# Swapping side chains on a nanobody against an archaeal SRP19

Target, the signal recognition particle 19 kDa protein (SRP19) of *Thermogladius calderae*: MSREYEKRKVVIYPHYIDCSSTRSEGRRVPKSLCVPNPTLEEIEKAARRLGFEVEVEADKKYPRMWRKAGRVVVNKVFSKTRLLKLISMELKKTRG

Starting binder, a nanobody of 112 residues: EVQLVESGGGLVQAGGSLRLSCVASGIPLSEHNPAWYRQPPGNERDWVATILDDELLFADSVKGRFTVSRDNAKNTLYLQMNSLEPEDTATYYCWDTDNRIWGQGTLVTVSS

The site was largely helical, with a hydrophobic patch of target Leu50, Phe78, Leu86 and Met89 among the positive charges of Arg49, Arg82, Lys85, Lys92 and Lys93. The nanobody met it with its framework as well as its binding loops, CDR1, CDR2 and CDR3. Residue numbers run sequentially along each chain and do not follow an antibody scheme.

All structures and binding effects here were model predictions, so experiments might show something different. Each round made one swap in the template, meaning the best design so far, and compared the two.

## Round 1: Asn33→Val

Put simply, Asn33→Val in CDR1 was predicted to make the binder stick more tightly. Asparagine had only grazed target Leu33, whereas valine lightly touched both Leu33 and Met89. A nonpolar side chain probably suited these greasy neighbours better than an amide did. Val33 became part of the template.

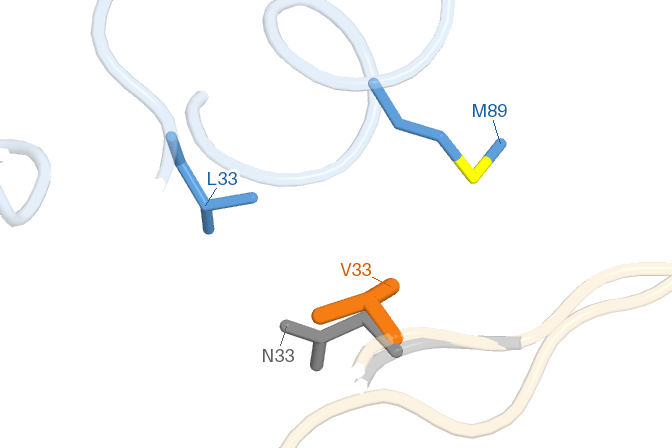
Asn33→Val beside target Leu33 and Met89, with the old side chain in gray, the new one in orange and target residues in blue. Here and below, any dashes link polar atoms that lie close in one sampled model; the description keeps to bonds found in a majority of the models.

## Round 2: Glu55→Ile

With Glu55→Ile in CDR2, predicted affinity fell far below the template's. Glutamate had rested against target Arg82 and formed a salt bridge with it, while the variant could not be placed reliably on the target. Isoleucine can pack but cannot pair with a charge, which may explain the loss. Glu55 stayed.

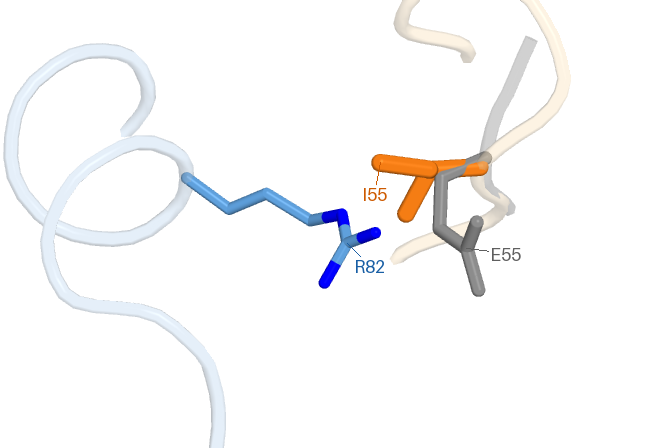
Glu55→Ile laid onto the template's pose, with target Arg82.

## Round 3: Leu52→Arg

Computed against the template, Leu52→Arg in CDR2 was strongly negative for binding. Leucine had packed against target Lys85 and Leu86, and arginine left no convincing bound arrangement. It likely spoiled a hydrophobic contact while bringing positive charge to an already positive surface. The swap was dropped.

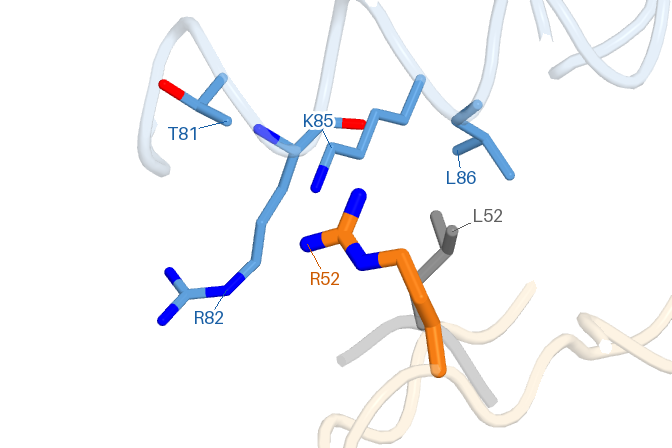
Leu52→Arg laid onto the template's pose, with target Thr81, Arg82, Lys85 and Leu86.

## Round 4: Trp95→Glu

Trp95→Glu in CDR3 was predicted to make the binder hold much less tightly. Tryptophan had lain against target Lys92 and Lys93, and the variant's position was uncertain. An acid can look attractive near lysines, but their long carbon stems also offer a packing surface, which the broad ring probably used. Trp95 was kept.

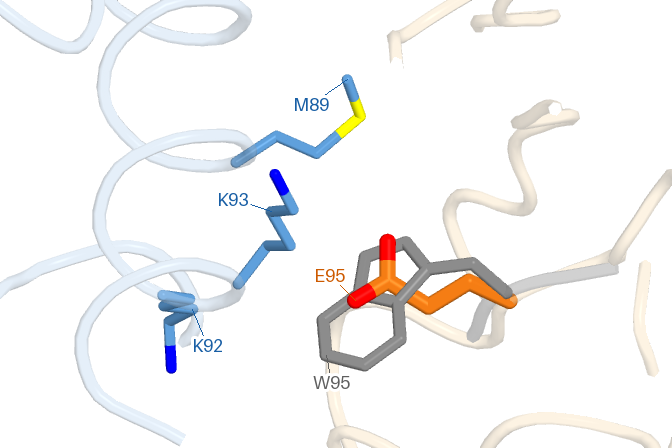
Trp95→Glu overlaid on the template's pose, with target Met89, Lys92 and Lys93.

## Round 5: Leu52→Tyr

The CDR2 variant Leu52→Tyr had much lower modelled affinity than the template. Leucine's fit against target Lys85 and Leu86 gave way to an unreliable pose. Tyrosine has ample nonpolar surface, so the trouble may have been its large, rigid ring or its hydroxyl. The template was unchanged.

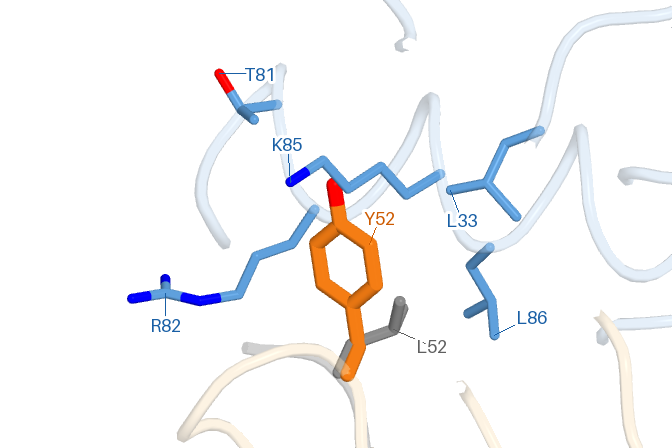
Leu52→Tyr overlaid on the template's pose, with target Leu33, Thr81, Arg82, Lys85 and Leu86.

## Round 6: Trp95→Ile

Set against the template, Trp95→Ile in CDR3 was sharply negative for computed binding. Without the ring that had covered target Lys92 and Lys93, no dependable complex emerged. Together with the glutamate result, this suggested that tryptophan's size and flat shape mattered, and that hydrophobicity alone was insufficient. Trp95 remained.

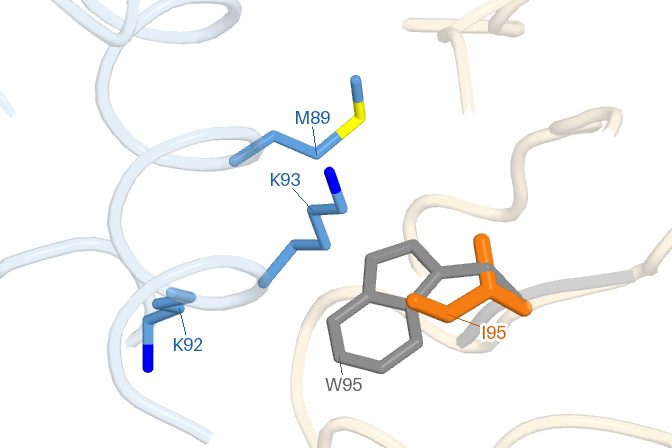
Trp95→Ile laid onto the template's pose, with target Met89, Lys92 and Lys93.

## Round 7: Ala35→Phe

In short, Ala35→Phe in CDR1 greatly loosened the binder's predicted grip. Alanine's methyl group had sat against target Met89, and phenylalanine gave no trustworthy placement. Binder Tyr37, Trp47, Thr50 and Thr97 also gathered around that methionine, probably leaving no room for another ring. Ala35 was retained.

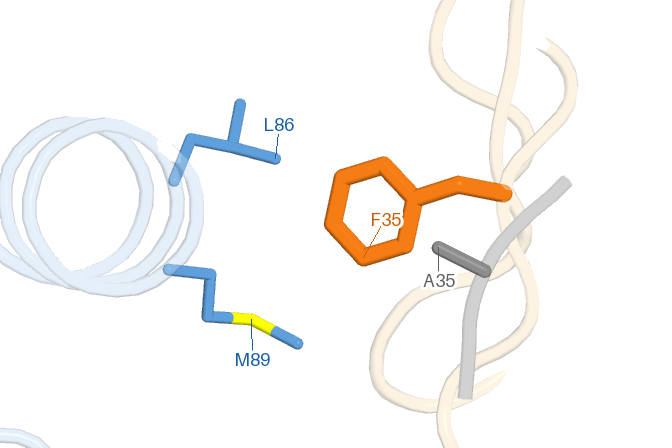
Ala35→Phe with target Leu86 and Met89.

## Round 8: Thr97→Ile

With Thr97→Ile in CDR3, expected affinity dropped steeply relative to the template. Threonine had contacted target Met89 and Lys92, but the variant's binding mode was unresolved. Isoleucine keeps threonine's branching while trading its hydroxyl for an ethyl group, so either added bulk or lost polarity could have been responsible. Thr97 stayed.

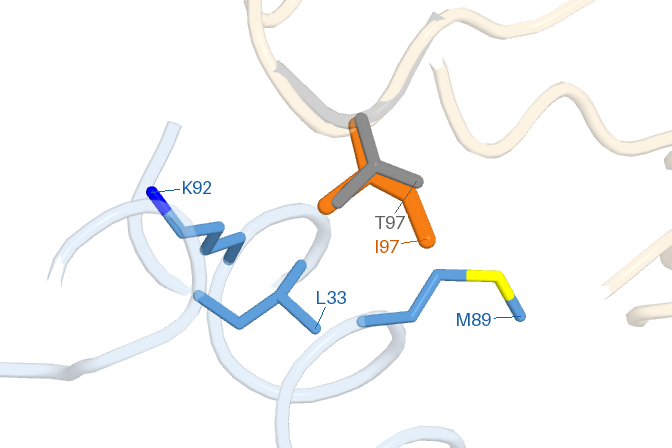
Thr97→Ile laid onto the template's pose, with target Leu33, Met89 and Lys92.

## Round 9: Asp53→Val

Computed against the template, Asp53→Val in CDR2 was heavily unfavorable for binding. Aspartate had formed a salt bridge with target Lys85, and the valine variant found no clear seat on the target. The two side chains are similar in size, which pointed to the missing charge as the likely cause. The swap was discarded.

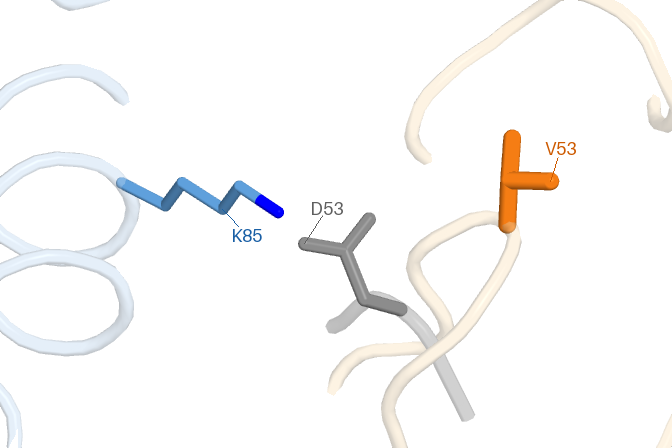
Asp53→Val with target Lys85.

## Round 10: Ala35→Ile

Ala35→Ile in CDR1 was predicted to make the binder stick far less tightly. Alanine had fitted against target Met89, whereas isoleucine left the pose in doubt. An aromatic and an aliphatic replacement had now both fared badly, suggesting that space was the constraint. The template kept alanine.

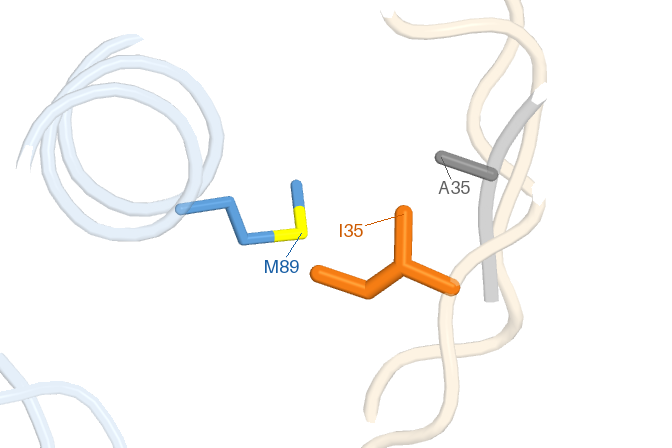
Ala35→Ile with target Met89.

## Round 11: Leu52→Ile

The CDR2 variant Leu52→Ile had higher predicted affinity than the template. Both isomers packed against target Lys85 and Leu86, so the contacts did not explain the gain. Branching closer to the backbone may have given a better local fit. Ile52 was carried forward alongside Val33.

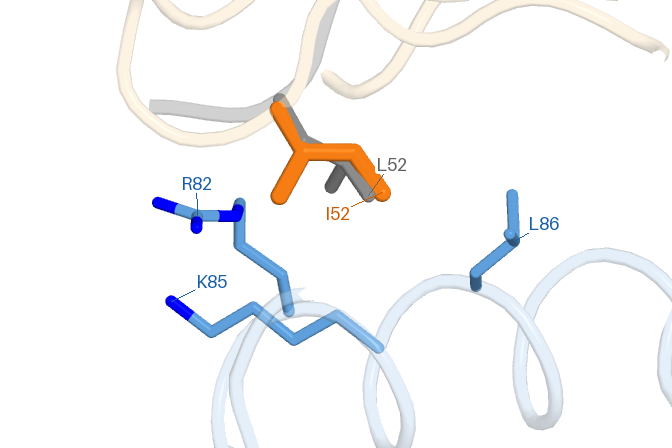
Leu52→Ile with target Arg82, Lys85 and Leu86.

## Round 12: Arg100→Thr

Compared with the template, Arg100→Thr in CDR3 was strongly negative for modelled binding. Arginine had lain along target Lys92 and Arg95 and hydrogen-bonded to their backbone. Threonine merely brushed target Gly96, and was apparently too short to reach the former partners. The swap was not kept.

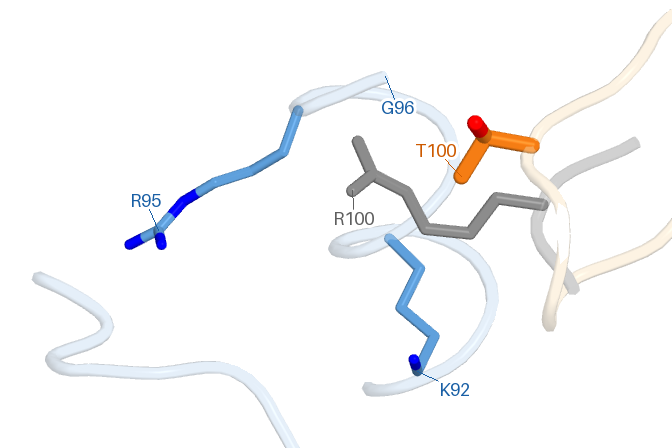
Arg100→Thr with target Lys92, Arg95 and Gly96.

## Round 13: Thr50→Asp

Put simply, Thr50→Asp in CDR2 made the predicted hold much weaker. Threonine had packed against target Met89, and aspartate yielded no credible bound structure. Burying a carboxylate beside methionine strips away its water without supplying a countercharge, a plausible reason for the loss. Thr50 remained.

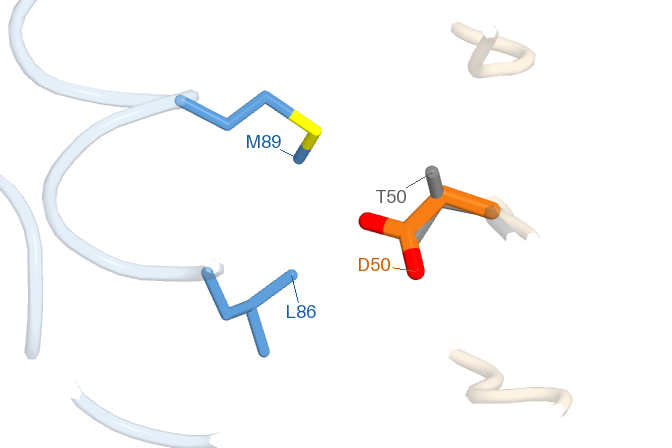
Thr50→Asp overlaid on the template's pose, with target Leu86 and Met89.

## Round 14: Asp98→Glu

With Asp98→Glu in CDR3, computed affinity rose above the template's. Aspartate had only skimmed target Ser32 and Lys92, while glutamate settled against target Ser32 and Leu33. Elsewhere, binder Ile52 gained packing against target Arg82. Since the charge was unchanged, the benefit probably came from the reach of an extra methylene group. Glu98 joined Val33 and Ile52 in the template.

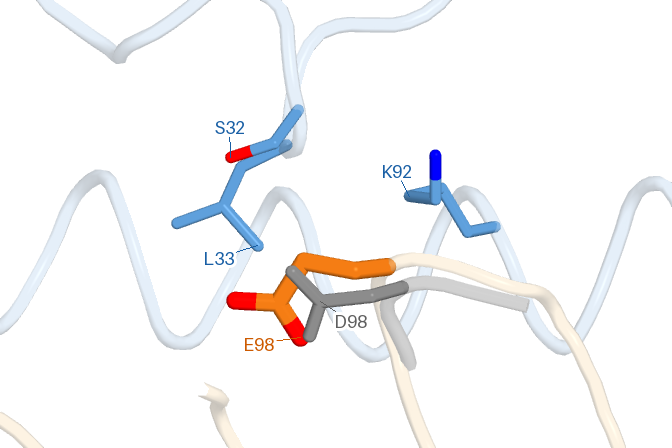
Asp98→Glu with target Ser32, Leu33 and Lys92.

## Round 15: Asp53→Val

Computed against the updated template, Asp53→Val in CDR2 was strongly negative for binding. The salt bridge to target Lys85 vanished, and valine made no lasting contact. Binder Ile52 also lost its packing against target Arg82 and Leu86, as did binder Glu98 against target Leu33. The bridge thus seemed to help position other parts of the interface, and Asp53 stayed.

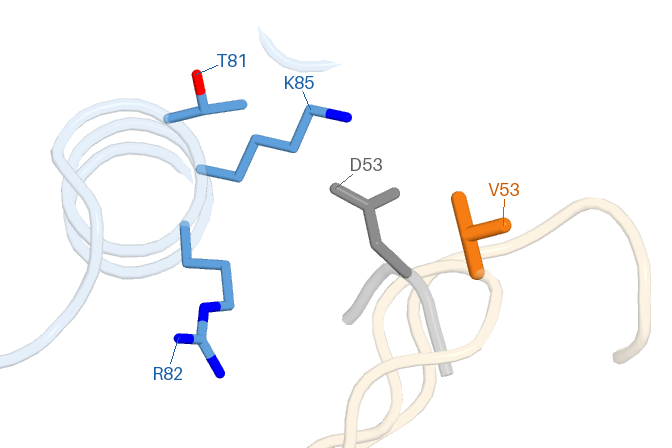
Asp53→Val with target Thr81, Arg82 and Lys85.

## Round 16: Arg100→Glu

Arg100→Glu in CDR3 was predicted to leave the binder sticking about as tightly as before. In this template arginine packed against target Lys92, and glutamate kept that contact while adding a salt bridge to it, with no evident net gain. Given threonine's result on an earlier template, length seemed to matter more here than the sign of the charge. Arg100 was retained.

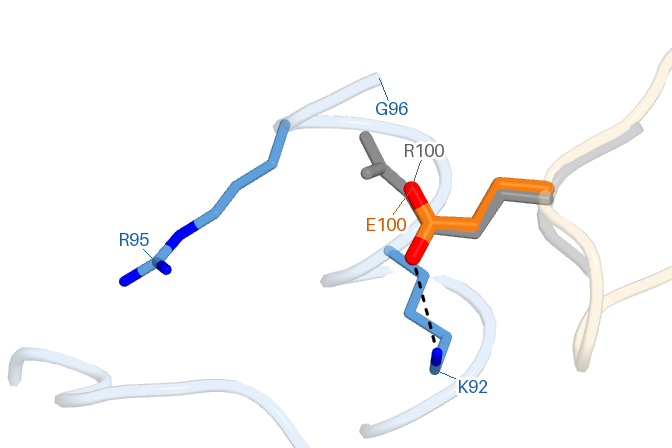
Arg100→Glu with target Lys92, Arg95 and Gly96.

## Round 17: Ile52→Glu

The CDR2 variant Ile52→Glu fell far short of the template in predicted affinity. Isoleucine had nestled against target Arg82, Lys85 and Leu86, and the variant could not be positioned with confidence. Despite the nearby positive charges, this spot appeared to need nonpolar contact with the leucine and the stems of the basic residues. Ile52 stayed.

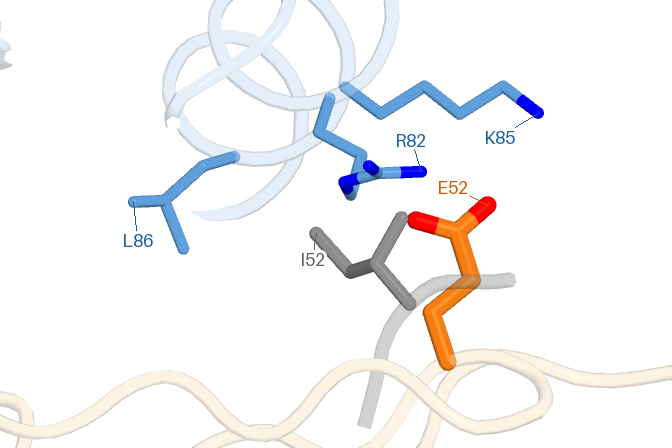
Ile52→Glu laid onto the template's pose, with target Arg82, Lys85 and Leu86.

## Round 18: Thr97→Asp

Against the template, Thr97→Asp in CDR3 was deeply unfavorable for computed binding. Threonine had touched target Leu33, Met89 and Lys92, while aspartate produced no well-defined complex. Both a larger hydrophobic residue and a similarly sized acid had now done poorly, suggesting a need for something small and uncharged. Thr97 was kept.

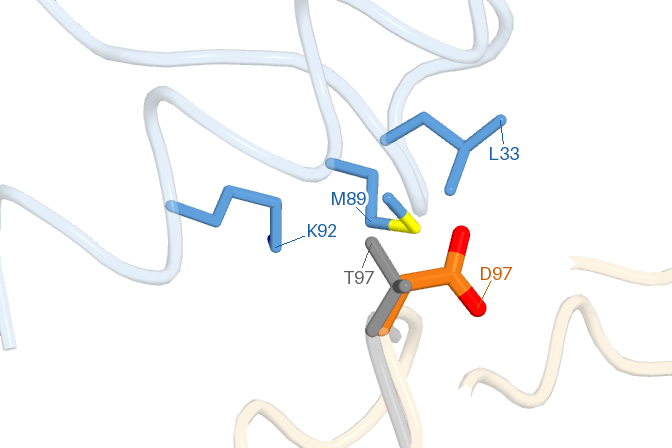
Thr97→Asp overlaid on the template's pose, with target Leu33, Met89 and Lys92.

## Round 19: Ile52→Ser

Ile52→Ser in CDR2 was predicted to make the binder cling much less tightly. No reliable arrangement replaced isoleucine's packing against target Arg82, Lys85 and Leu86. Serine was probably too small and polar to fill that space. The template kept isoleucine.

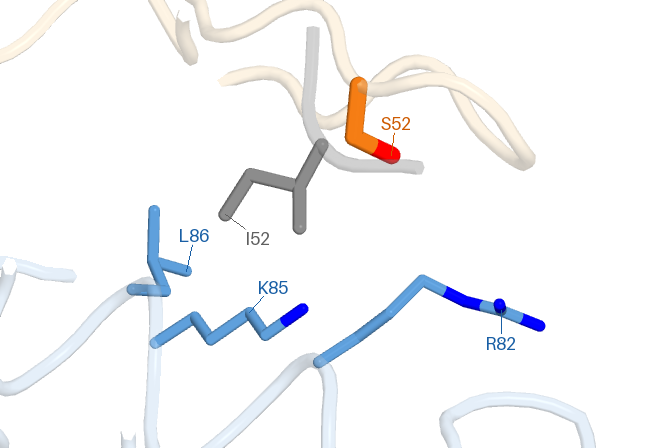
Ile52→Ser laid onto the template's pose, with target Arg82, Lys85 and Leu86.

## The final design

The best design overall carried Asn33→Val/Leu52→Ile/Asp98→Glu. It was predicted to bind far better than the starting nanobody, although confidence in its modelled interface was only moderate.

Final sequence: EVQLVESGGGLVQAGGSLRLSCVASGIPLSEHVPAWYRQPPGNERDWVATIIDDELLFADSVKGRFTVSRDNAKNTLYLQMNSLEPEDTATYYCWDTENRIWGQGTLVTVSS

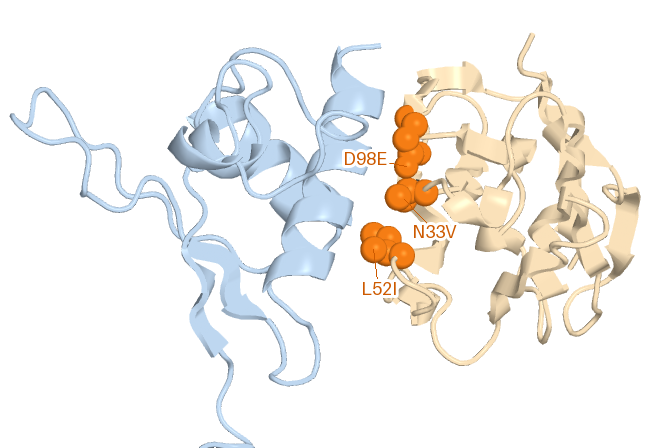
The whole final complex, with the target in pale blue, the binder in pale orange and the side chains of binder Val33, Ile52 and Glu98 as orange spheres.

## What this target wanted from a binder

The predictions favored a close, uncharged fit around target Met89, with tiny Ala35 and compact Thr50 and Thr97 on the binder. At binder position 52 they favored a medium-sized aliphatic side chain, isoleucine above leucine, and at 95 a broad tryptophan ring against target Lys92 and Lys93. The target's Ser32 and Leu33 loop was best served by nonpolar Val33 and the longer acid Glu98.

They also favored keeping the binder acids Asp53 and Glu55, paired with target Lys85 and Arg82 respectively, and accepted a long side chain of either charge at position 100. In the framework, binder Tyr37, Trp47 and Trp102 supplied aromatic packing, while Glu44 and Asp46 paired with target Arg49, though none of these was varied.

The swaps to avoid, by these predictions, were those that added bulk at binder positions 35 or 97, removed the ring at 95 or the acids at 53 and 55, shortened 100 to threonine, or made 52 charged, aromatic or small and polar. Although the site was rich in positive charge, acids at the packing positions 50, 52, 95 and 97 were all strongly disfavored. The predicted gains came from modest changes in shape, reach and polarity that left the existing salt bridges intact.